# An antibody Fv against a cytochrome c5 family protein

Our starting design is an antibody Fv modelled against a cytochrome c5 family protein from Sedimenticola sp. Every structure here, like every change in binding, comes from computation rather than measurement.

Target: MKKTIIALAAAGMVVFGMNAQARSGEDIYKTVCKNCHDAPMAAGVMAPEIGNKEQWAPRIAKGKDALYDVALHGSKVNPAMVARGTCADCSDDELKAAVDYMIDKSK

Starting design: VH: EVQLQQSGAELVRAGSSVKMSCKASGYTFTNFLMNWVKQRPGQGLEWIGYIYPFLDVIKYNEKFKGKTTLTVDKSSSTAYMQLRSLTSEDSAVYFCARLDLRSGSEGFDYWGQGTTLTVSS VL: DISMTQGTSSLSARLGDRVTISCRASQDVDNDLNWYQQKPDGTVSLLIYYASRLASGVPSRFSGSGSGTDYSLTISTLEQEDIATYFCQQLEDLPFTFGGGTKLEIK

The two are predicted to dock like this:
């Protein structure tokens, strides 16, 4: 009984601890942001397409803080760009990392 | 070669309705917002609203909600604006104008020629 | 609503003059500020977007400047074809709003 309980608790803690790590910006992009920021959906929802330098240049010129604000709070003018990309379990830092990933691919 | 061709001038009685059109050509109609703008003589420009043809989403300036209805016919690349319960305050030139929130030219880059509406009592 | 104020409703200048038209927003519009030209025949065209970027086909004598709440359109050397009314517009927040316009005339 003591050995079995300790083993299950240790296995559970290892698995749970691994799941607590922050996800990379690339991972968040691929699971949350890609649905709207990649072809073919980007055109229809008026989203800047990842990798498109012309579309991203005016946005990058506003600075990272402005882009982070849109990711966290949504667009005031484009209703398809909702707050947090609808990601209920993303941290602020994870969403900022996804923005950084999109900037790096689009500059 | 982008063109927005608006329907002709309208003279209508107060209390009636009018529907005007804006036919787009030279671009993929559903990839751009279609905006409508009102200009009364001696006054500035007022944004009425836009329609998002791909999603059929409409945003109105609250001042025009209840007065206006925006629609599109995707098959003919045509946007429509209907004005109801017309009064002399509705006498104006009405423009359609496209907007691309994706591109580096995030302005109303092409405008229709305008439709003049005159409301008679 | 963000209100846009153009301090001068009418302006007279001579051919070759440097002309500056001002626009003030009631709050920071983060350079989401455009300038339009309306010719006497009613034709409207985009001159400047994102405060300072020249729209396609616009002569280089036109320039835009400013930030925050205060913006300007400058015509470095006034030409006959520049007789028009000039409007600023913000695209930072809905409803999109325009300045009252500045009518430019040759004296």
């Amino acid at each position: 009984m003591k050995k079995t309980i300790i083993a299950l608790a240790a296995a559970g803690m290892v698995v749970f601890g691994m799941n607590a790590q922050a996800r990379s910006g690339e991972d968040i992009y691929k699971t949350v942001c890609k649905n709207c920021h990649d072809a073919p959906m980007a055109a229809g929802v008026m989203a800047p397409e990842i990798g498109n330098k012309e579309q991203w240049a005016p946005r990058i010129a506003k600075g990272k803080d402005a882009l982070y604000d849109v990711a966290l709070h949504g667009s005031k003018v484009n209703p398809a760009m909702v707050a947090r990309g609808t990601c209920a379990d993303c941290s602020d830092d994870e969403l900022k990392a996804a923005v950084d990933y999109m900037i790096d691919k689009s500059k | 070669e982008v063109q927005l061709q608006q329907s002709g001038a309208e003279l209508v009685r107060a209390g009636s309705s009018v529907k005007m059109s804006c036919k787009a050509s030279g671009y993929t109609f559903t990839n751009f917002l279609m905006n409508w703008v009102k200009q009364r003589p001696g006054q500035g420009l007022e944004w009425i609203g836009y329609i998002y043809p791909f999603l059929d989403v409409i945003k109105y300036n609250e001042k025009f909600k209840g007065k206006t209805t925006l629609t599109v016919d995707k098959s003919s690349s045509t946007a429509y604006m209907q004005l109801r319960s017309l009064t002399s305050e509705d006498s104006a030139v009405y423009f359609c104008a496209r907007l691309d929130l994706r591109s580096g030219s995030e302005g109303f880059d092409y405008w229709g020629q305008g439709t003049t509406l005159t409301v008679s009592s | 609503d963000i209100s846009m104020t153009q301090g001068t409703s009418s302006l007279s200048a001579r051919l070759g003059d440097r002309v500056t038209i001002s626009c003030r927003a009631s709050q920071d519009v983060d350079n989401d500020l455009n300038w339009y030209q309306q010719k006497p025949d009613g034709t409207v065209s985009l001159l400047i977007y994102y405060a300072s970027r020249l729209a396609s086909g616009v002569p280089s004598r036109f320039s835009g400047s400013g930030s925050g709440t205060d913006y300007s359109l400058t015509i470095s050397t006034l030409e006959q074809e520049d007789i028009a009314t000039y409007f600023c517009q913000q695209l930072e927040d809905l409803p999109f709003t325009f300045g009252g316009g500045t009518k430019l005339e040759i004296k």

Numbering runs sequentially along each chain, not by an antibody scheme. Binder residues carry VH or VL, and unprefixed residues are the target's.

VH L33, VH Y52 and VH L101 gather around M46 in a target loop. VH R102 reaches across to form a salt bridge with E49. On a second loop, V77 meets VH Y50, VH L101, VL L94 and VL F96. VL D32 and VL E92 pair with K62 and K76, respectively.

Each step mutates the incumbent, the best design so far, and is compared with it.

## VH G104->S

Should we expect VH G104->S to leave binding intact, or change it? Change it, for the worse, says the prediction. This CDR-H3 glycine only grazes P58, and the serine variant cannot be placed reliably. Perhaps the loop needs a backbone shape that glycine adopts more easily.

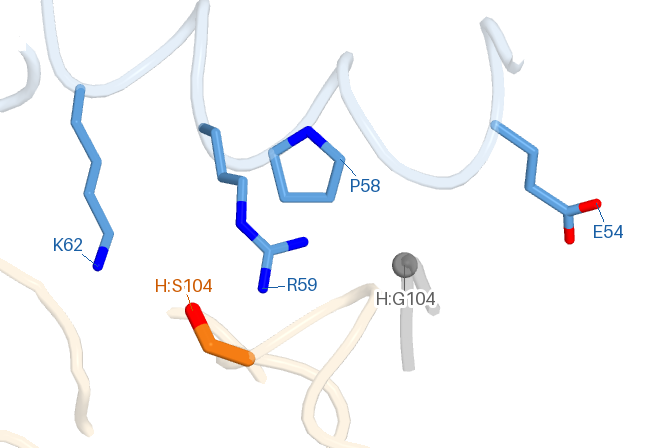
VH G104->S, laid onto the earlier design's pose near E54, P58, R59 and K62, with the old side chain gray, the new one orange and target residues blue. Throughout, dashed lines are the polar contacts of just the one model drawn; the text follows the consensus of the predictions, so the two can differ.

## VH R102->H + VL D32->E + VL D93->A

Does VH R102->H + VL D32->E + VL D93->A disrupt association? Yes, predicted association suffers. The original CDR-H3 arginine pairs with E49, the CDR-L1 aspartate pairs with K62, and the CDR-L3 aspartate rests against K76. The variant has no dependable pose, so we cannot say which change matters.

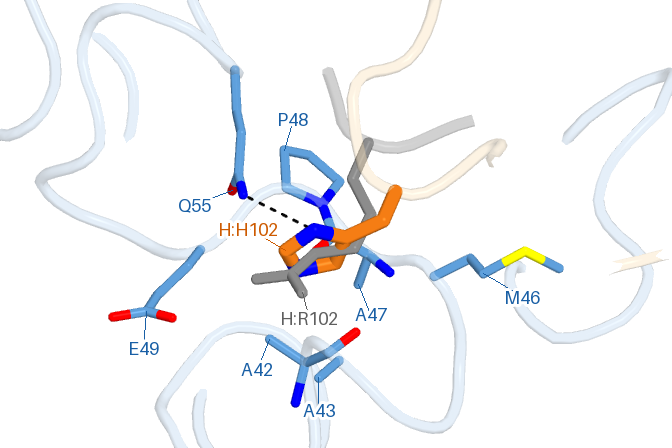
VH R102->H with A42, A43, M46, A47, P48, E49 and Q55.

## VH R102->S + VL D30->Q

Is the VH R102->S + VL D30->Q variant a stronger or weaker binder? Stronger, by prediction. Serine gives up the E49 salt bridge but keeps the backbone hydrogen bond to R59, and adds hydrogen bonds to Q55 and the M46 backbone. A small polar residue may let CDR-H3 sit closer. In CDR-L1, glutamine lies against K62, which aspartate only brushed. The two share the credit, and this becomes the incumbent.

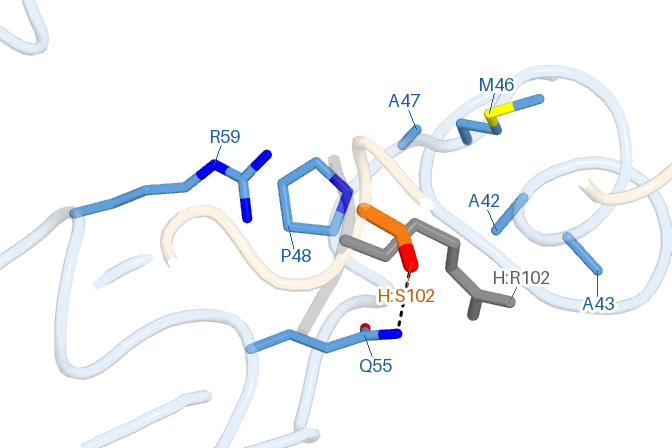
VH R102->S with A42, A43, M46, A47, P48, Q55 and R59.

## VH N31->V

Does VH N31->V retain, exceed or fall short of the incumbent's binding? It is predicted to fall short. Either CDR-H1 side chain touches A43, but with valine, VH Y52 and VH K59 lose P79, and VH Y52 trades a hydrogen bond to N78 for one to the G44 backbone. The branched side chain may nudge the neighboring loop.

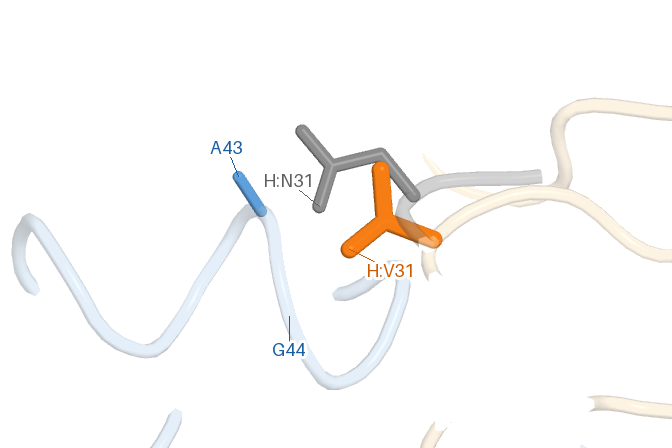
VH N31->V with A43 and G44.

## VH Y50->K + VH Y52->D + VL R53->D

Where does VH Y50->K + VH Y52->D + VL R53->D belong: stronger, weaker or unchanged? Among the predicted weaker binders. In CDR-H2, lysine preserves the hydrogen bond to the V77 backbone, but aspartate loses the ring's packing against V45, M46 and P79. In CDR-L2, a faint P58 contact disappears. A short, charged residue facing that nonpolar patch is a plausible cause, though untested alone.

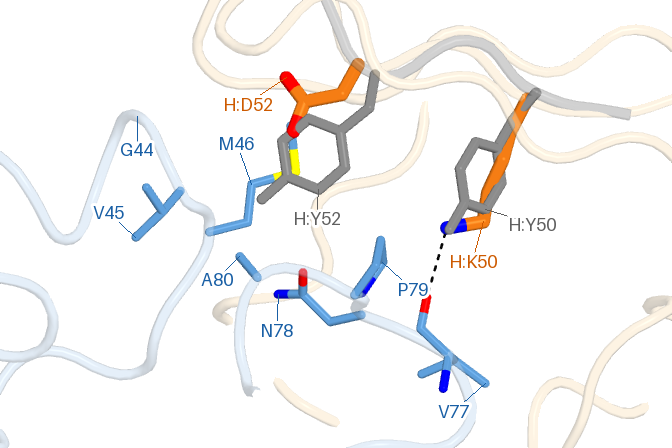
VH Y52->D + VH Y50->K with G44, V45, M46, V77, N78, P79 and A80.

## VH F32->Y

Is VH F32->Y a gain-of-affinity mutation? No, predicted affinity is about the same. Both rings merely skim M46 from CDR-H1, and the added hydroxyl finds no target partner. The incumbent stays.

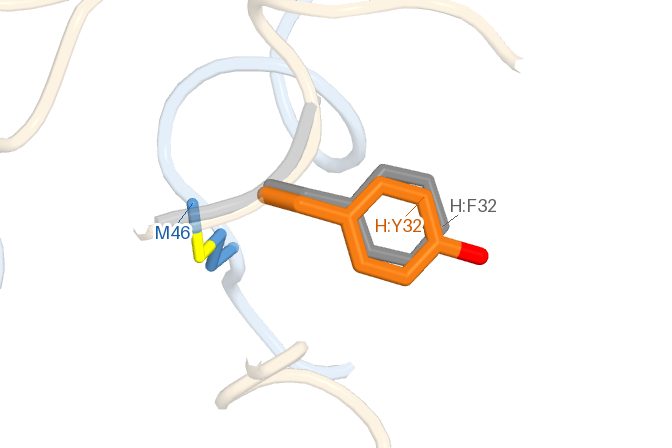
VH F32->Y beside M46.

## VH F32->Y + VH Y52->F + VL R53->S

Will VH F32->Y + VH Y52->F + VL R53->S leave binding intact, or change it? Change it, for the better, in the model. Phenylalanine gives up hydrogen bonds to N78 and the V45 backbone yet still covers V45, M46 and P79, suggesting that this patch mainly needs the ring. Serine drops the arginine's faint P58 contact and may ease repulsion from R59 and K62. VH F32->Y, still skimming M46, was neutral alone, but the other two remain unseparated. All three enter the new incumbent.

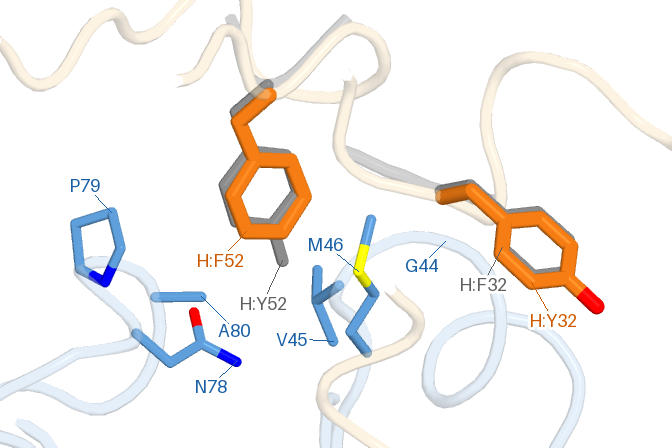
VH Y52->F + VH F32->Y with G44, V45, M46, N78, P79 and A80.

## VH L101->P + VL Y50->D

Does VH L101->P + VL Y50->D disrupt association? Yes, severely, according to the prediction. The CDR-H3 leucine spans M46, V77 and N78, and its backbone bonds to R59; proline keeps only N78. In CDR-L2, aspartate gains a salt bridge to K62 but forfeits tyrosine's packing and hydrogen bond at P58. The pose shifts, and the new charge pair evidently cannot cover the losses.

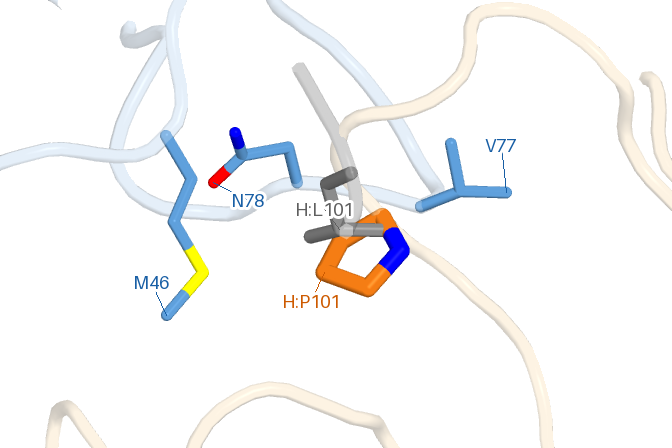
VH L101->P with M46, V77 and N78.

## VH F52->L + VH S102->G + VH S103->T

Is VH F52->L + VH S102->G + VH S103->T stronger or weaker than the incumbent? Much weaker, as computed. Leucine reaches M46 but misses V45 and P79. Glycine loses serine's contacts with M46 and Q55, keeping only the backbone bond to R59. Threonine, next along CDR-H3, settles against Q55, apparently too little to compensate.

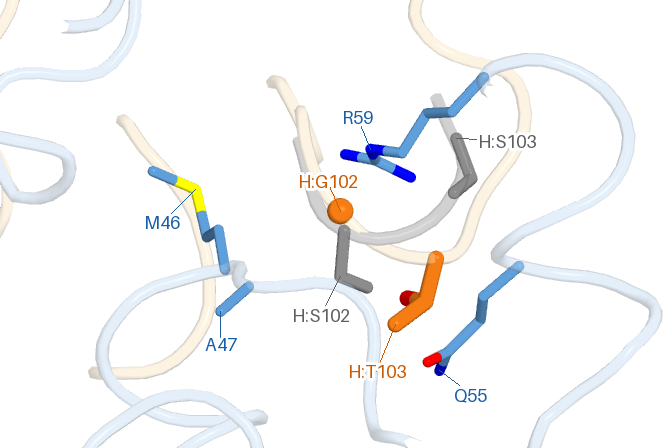
VH S102->G + VH S103->T with M46, A47, Q55 and R59.

## VH T30->H + VH L101->D

Does VH T30->H + VH L101->D match, exceed or fall short of the incumbent? Its modelled binding falls short. Histidine loses threonine's light CDR-H1 contact with G44 and M46. Aspartate keeps leucine's partners and adds a salt bridge to R59 and a hydrogen bond to N78, while VH Y50 loses its bond to V77. Burying a charge beside M46 and V77 may cost more than the new bonds repay.

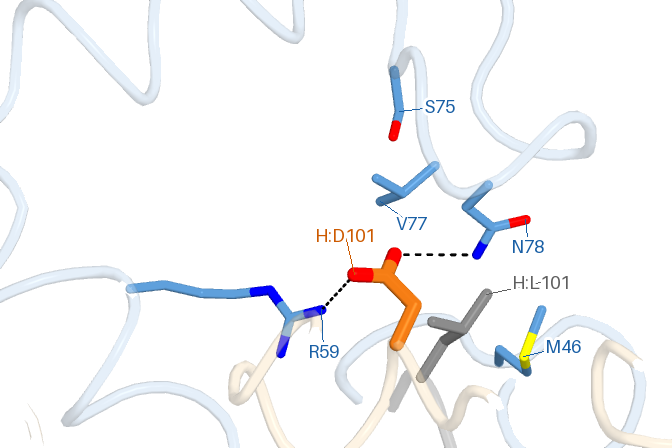
VH L101->D with M46, R59, S75, V77 and N78.

## VH L101->K + VL D32->E

Which bin takes VH L101->K + VL D32->E: stronger, weaker or no change? Weaker, by a wide predicted margin. No trustworthy pose emerges. Lysine would put positive charge into leucine's largely nonpolar site near R59, and the longer glutamate might misalign the K62 salt bridge. Either could be responsible.

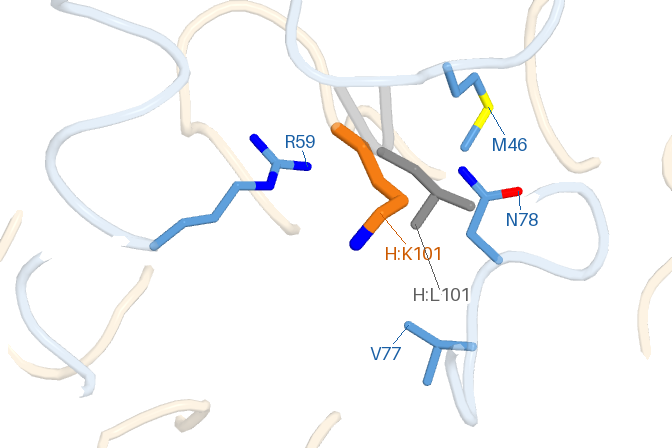
VH L101->K with M46, R59, V77 and N78.

## VH L55->V + VH D100->Y + VL L94->I

Does VH L55->V + VH D100->Y + VL L94->I gain affinity? No, predicted affinity drops sharply. In the incumbent, the CDR-H2 leucine touches A80, the CDR-H3 aspartate grazes M46, and the CDR-L3 leucine meets V77. A bulky tyrosine could distort CDR-H3, but the variant's placement is too uncertain to tell.

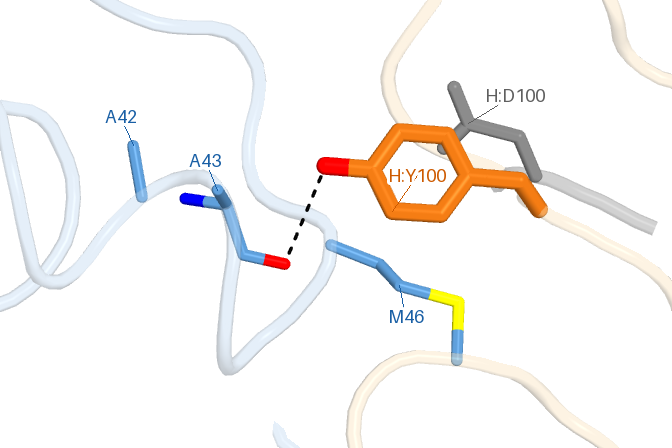
VH D100->Y with A42, A43 and M46.

## VH E106->Q

Should VH E106->Q leave binding intact, or change it? Change it, for the better, the model says. The CDR-H3 glutamate has no lasting target contact, and glutamine only brushes R59. Nearby, however, the backbones of VH G104 and VH S105 gain hydrogen bonds to E54, and VH S102 reaches A47. Removing a negative charge may let the loop approach acidic E54. Although VH S105 leaves P58 and VL Q30 leaves K62, this becomes the incumbent.

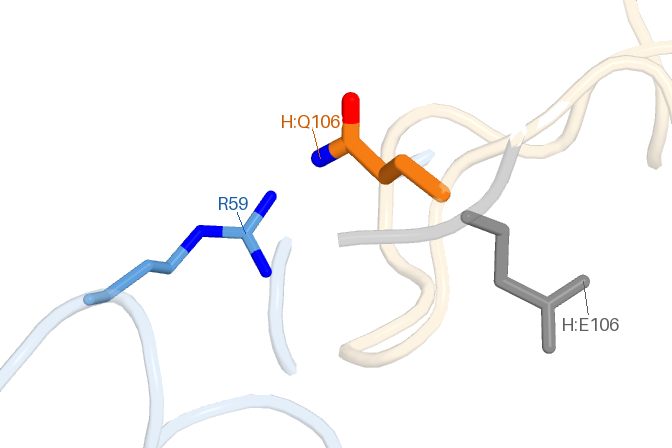
VH E106->Q beside R59.

## VH D100->Y + VH L101->Y

Does VH D100->Y + VH L101->Y disrupt association? Yes, the predicted disruption is large. Two rings replace the aspartate at the edge of M46 and the leucine between M46 and V77. Crowding is plausible, but there is no credible pose to check.

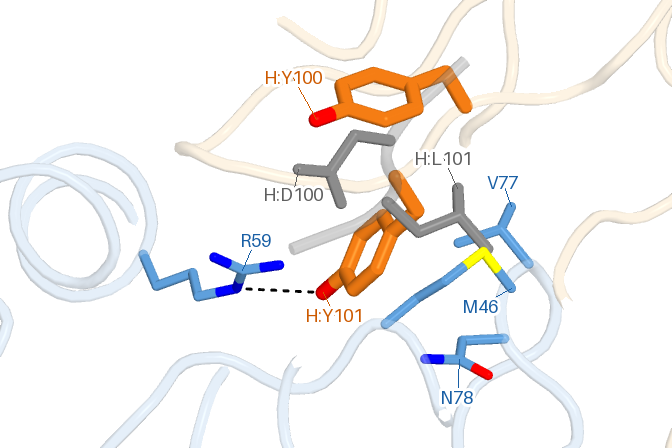
VH L101->Y + VH D100->Y with M46, R59, V77 and N78.

## VH L101->F

Is the VH L101->F variant stronger or weaker? Far weaker, by prediction. Phenylalanine keeps all of leucine's partners, and only the VH S105 bond to E54 goes, so the contacts hardly explain so large a drop. Considering proline, aspartate, lysine and tyrosine too, we can infer that this site favors leucine's shape as well as its nonpolar character.

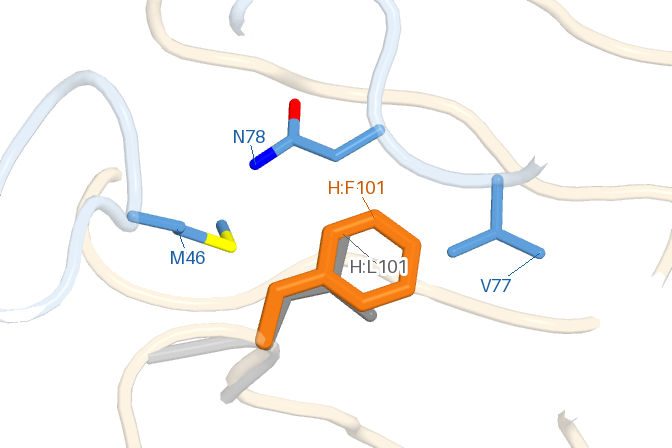
VH L101->F with M46, V77 and N78.

## VL D32->Y + VL L91->I + VL L94->I

Does VL D32->Y + VL L91->I + VL L94->I retain, exceed or fall short of the incumbent's binding? It falls far short in the prediction. Tyrosine lies against K62 but cannot make aspartate's salt bridge. The CDR-L3 isoleucines contact V77 much as the leucines did. The lost charge pair is the visible suspect, though altered branching may also matter.

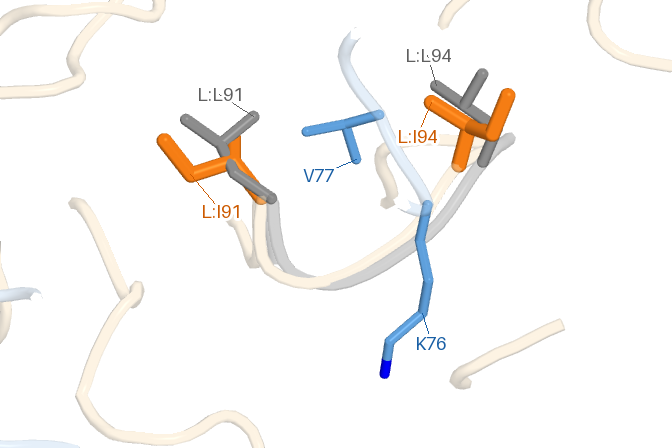
VL L94->I + VL L91->I with K76 and V77.

## VH S103->M + VL Y50->I + VL F96->S

How should we sort VH S103->M + VL Y50->I + VL F96->S: stronger, weaker or unchanged? As a much weaker predicted binder. Methionine presses against E54 and Q55, which serine only grazed, and the loop's backbone bonds to E54 vanish. Isoleucine still touches P58 but lacks the hydroxyl to bond with its backbone. In CDR-L3, serine is too short to replace the ring against V77. Any of these could contribute.

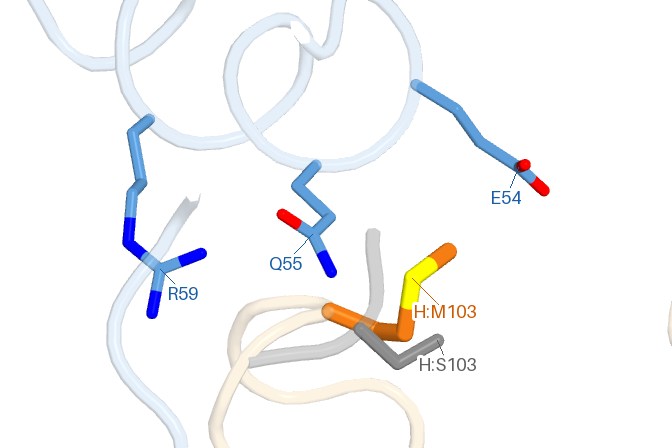
VH S103->M with E54, Q55 and R59.

## VH L55->M + VL L94->T

Is VH L55->M + VL L94->T a gain in affinity? No, computed affinity falls steeply. Methionine keeps the A80 contact, but the smaller, more polar threonine only skims K76 and V77. Contacts with P79, A47 and E54 also slip elsewhere. Poorer coverage of V77 is a likely contributor.

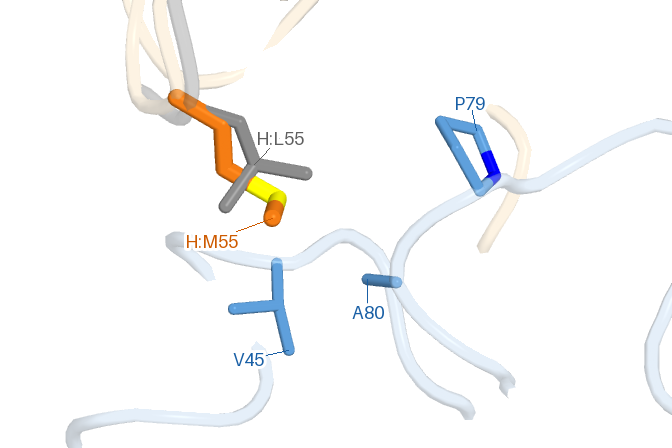
VH L55->M with V45, P79 and A80.

## What this target wants

The best design is the incumbent established by VH E106->Q. It also carries VH F32->Y + VH Y52->F + VH R102->S + VL D30->Q + VL R53->S. It has a confidently modelled interface and is predicted to bind far better than the start.

Final design: VH: EVQLQQSGAELVRAGSSVKMSCKASGYTFTNYLMNWVKQRPGQGLEWIGYIFPFLDVIKYNEKFKGKTTLTVDKSSSTAYMQLRSLTSEDSAVYFCARLDLSSGSQGFDYWGQGTTLTVSS VL: DISMTQGTSSLSARLGDRVTISCRASQDVQNDLNWYQQKPDGTVSLLIYYASSLASGVPSRFSGSGSGTDYSLTISTLEQEDIATYFCQQLEDLPFTFGGGTKLEIK

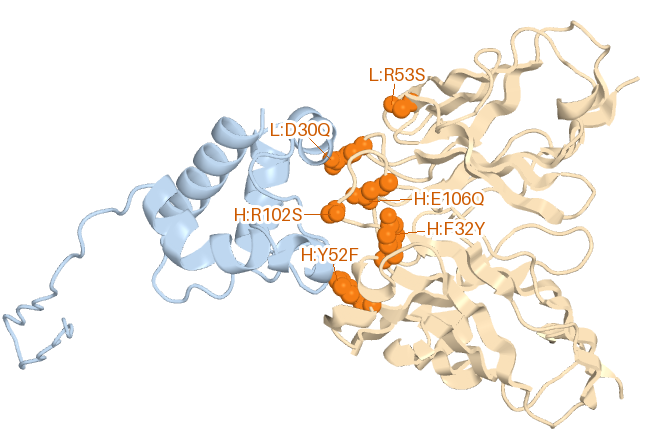
The whole final complex, with the target pale blue, the binder pale orange and side chains that differ from the start as orange spheres.

The predictions favor closely fitted nonpolar side chains around M46 and V77: leucine at VH 101, phenylalanine at VH 52, and VL L94 and VL F96 against V77. They favor small CDR-H3 residues, with serine at VH 102 and glycine at VH 104, and neutral glutamine at VH 106, where it accompanies backbone bonding to E54. They also support keeping VL D32 opposite K62 and VL Y50 on P58.

The predictions disfavor charge, proline or a ring at VH 101, loss of the ring at VH 52, and bulk at VH 100 or VH 103. Only the mutations at VH 31, 32, 104 and 106 and the phenylalanine at VH 101 were tried alone, so the other preferences are inferred from combinations. In these models, an extra salt bridge is a poor trade for a good nonpolar fit.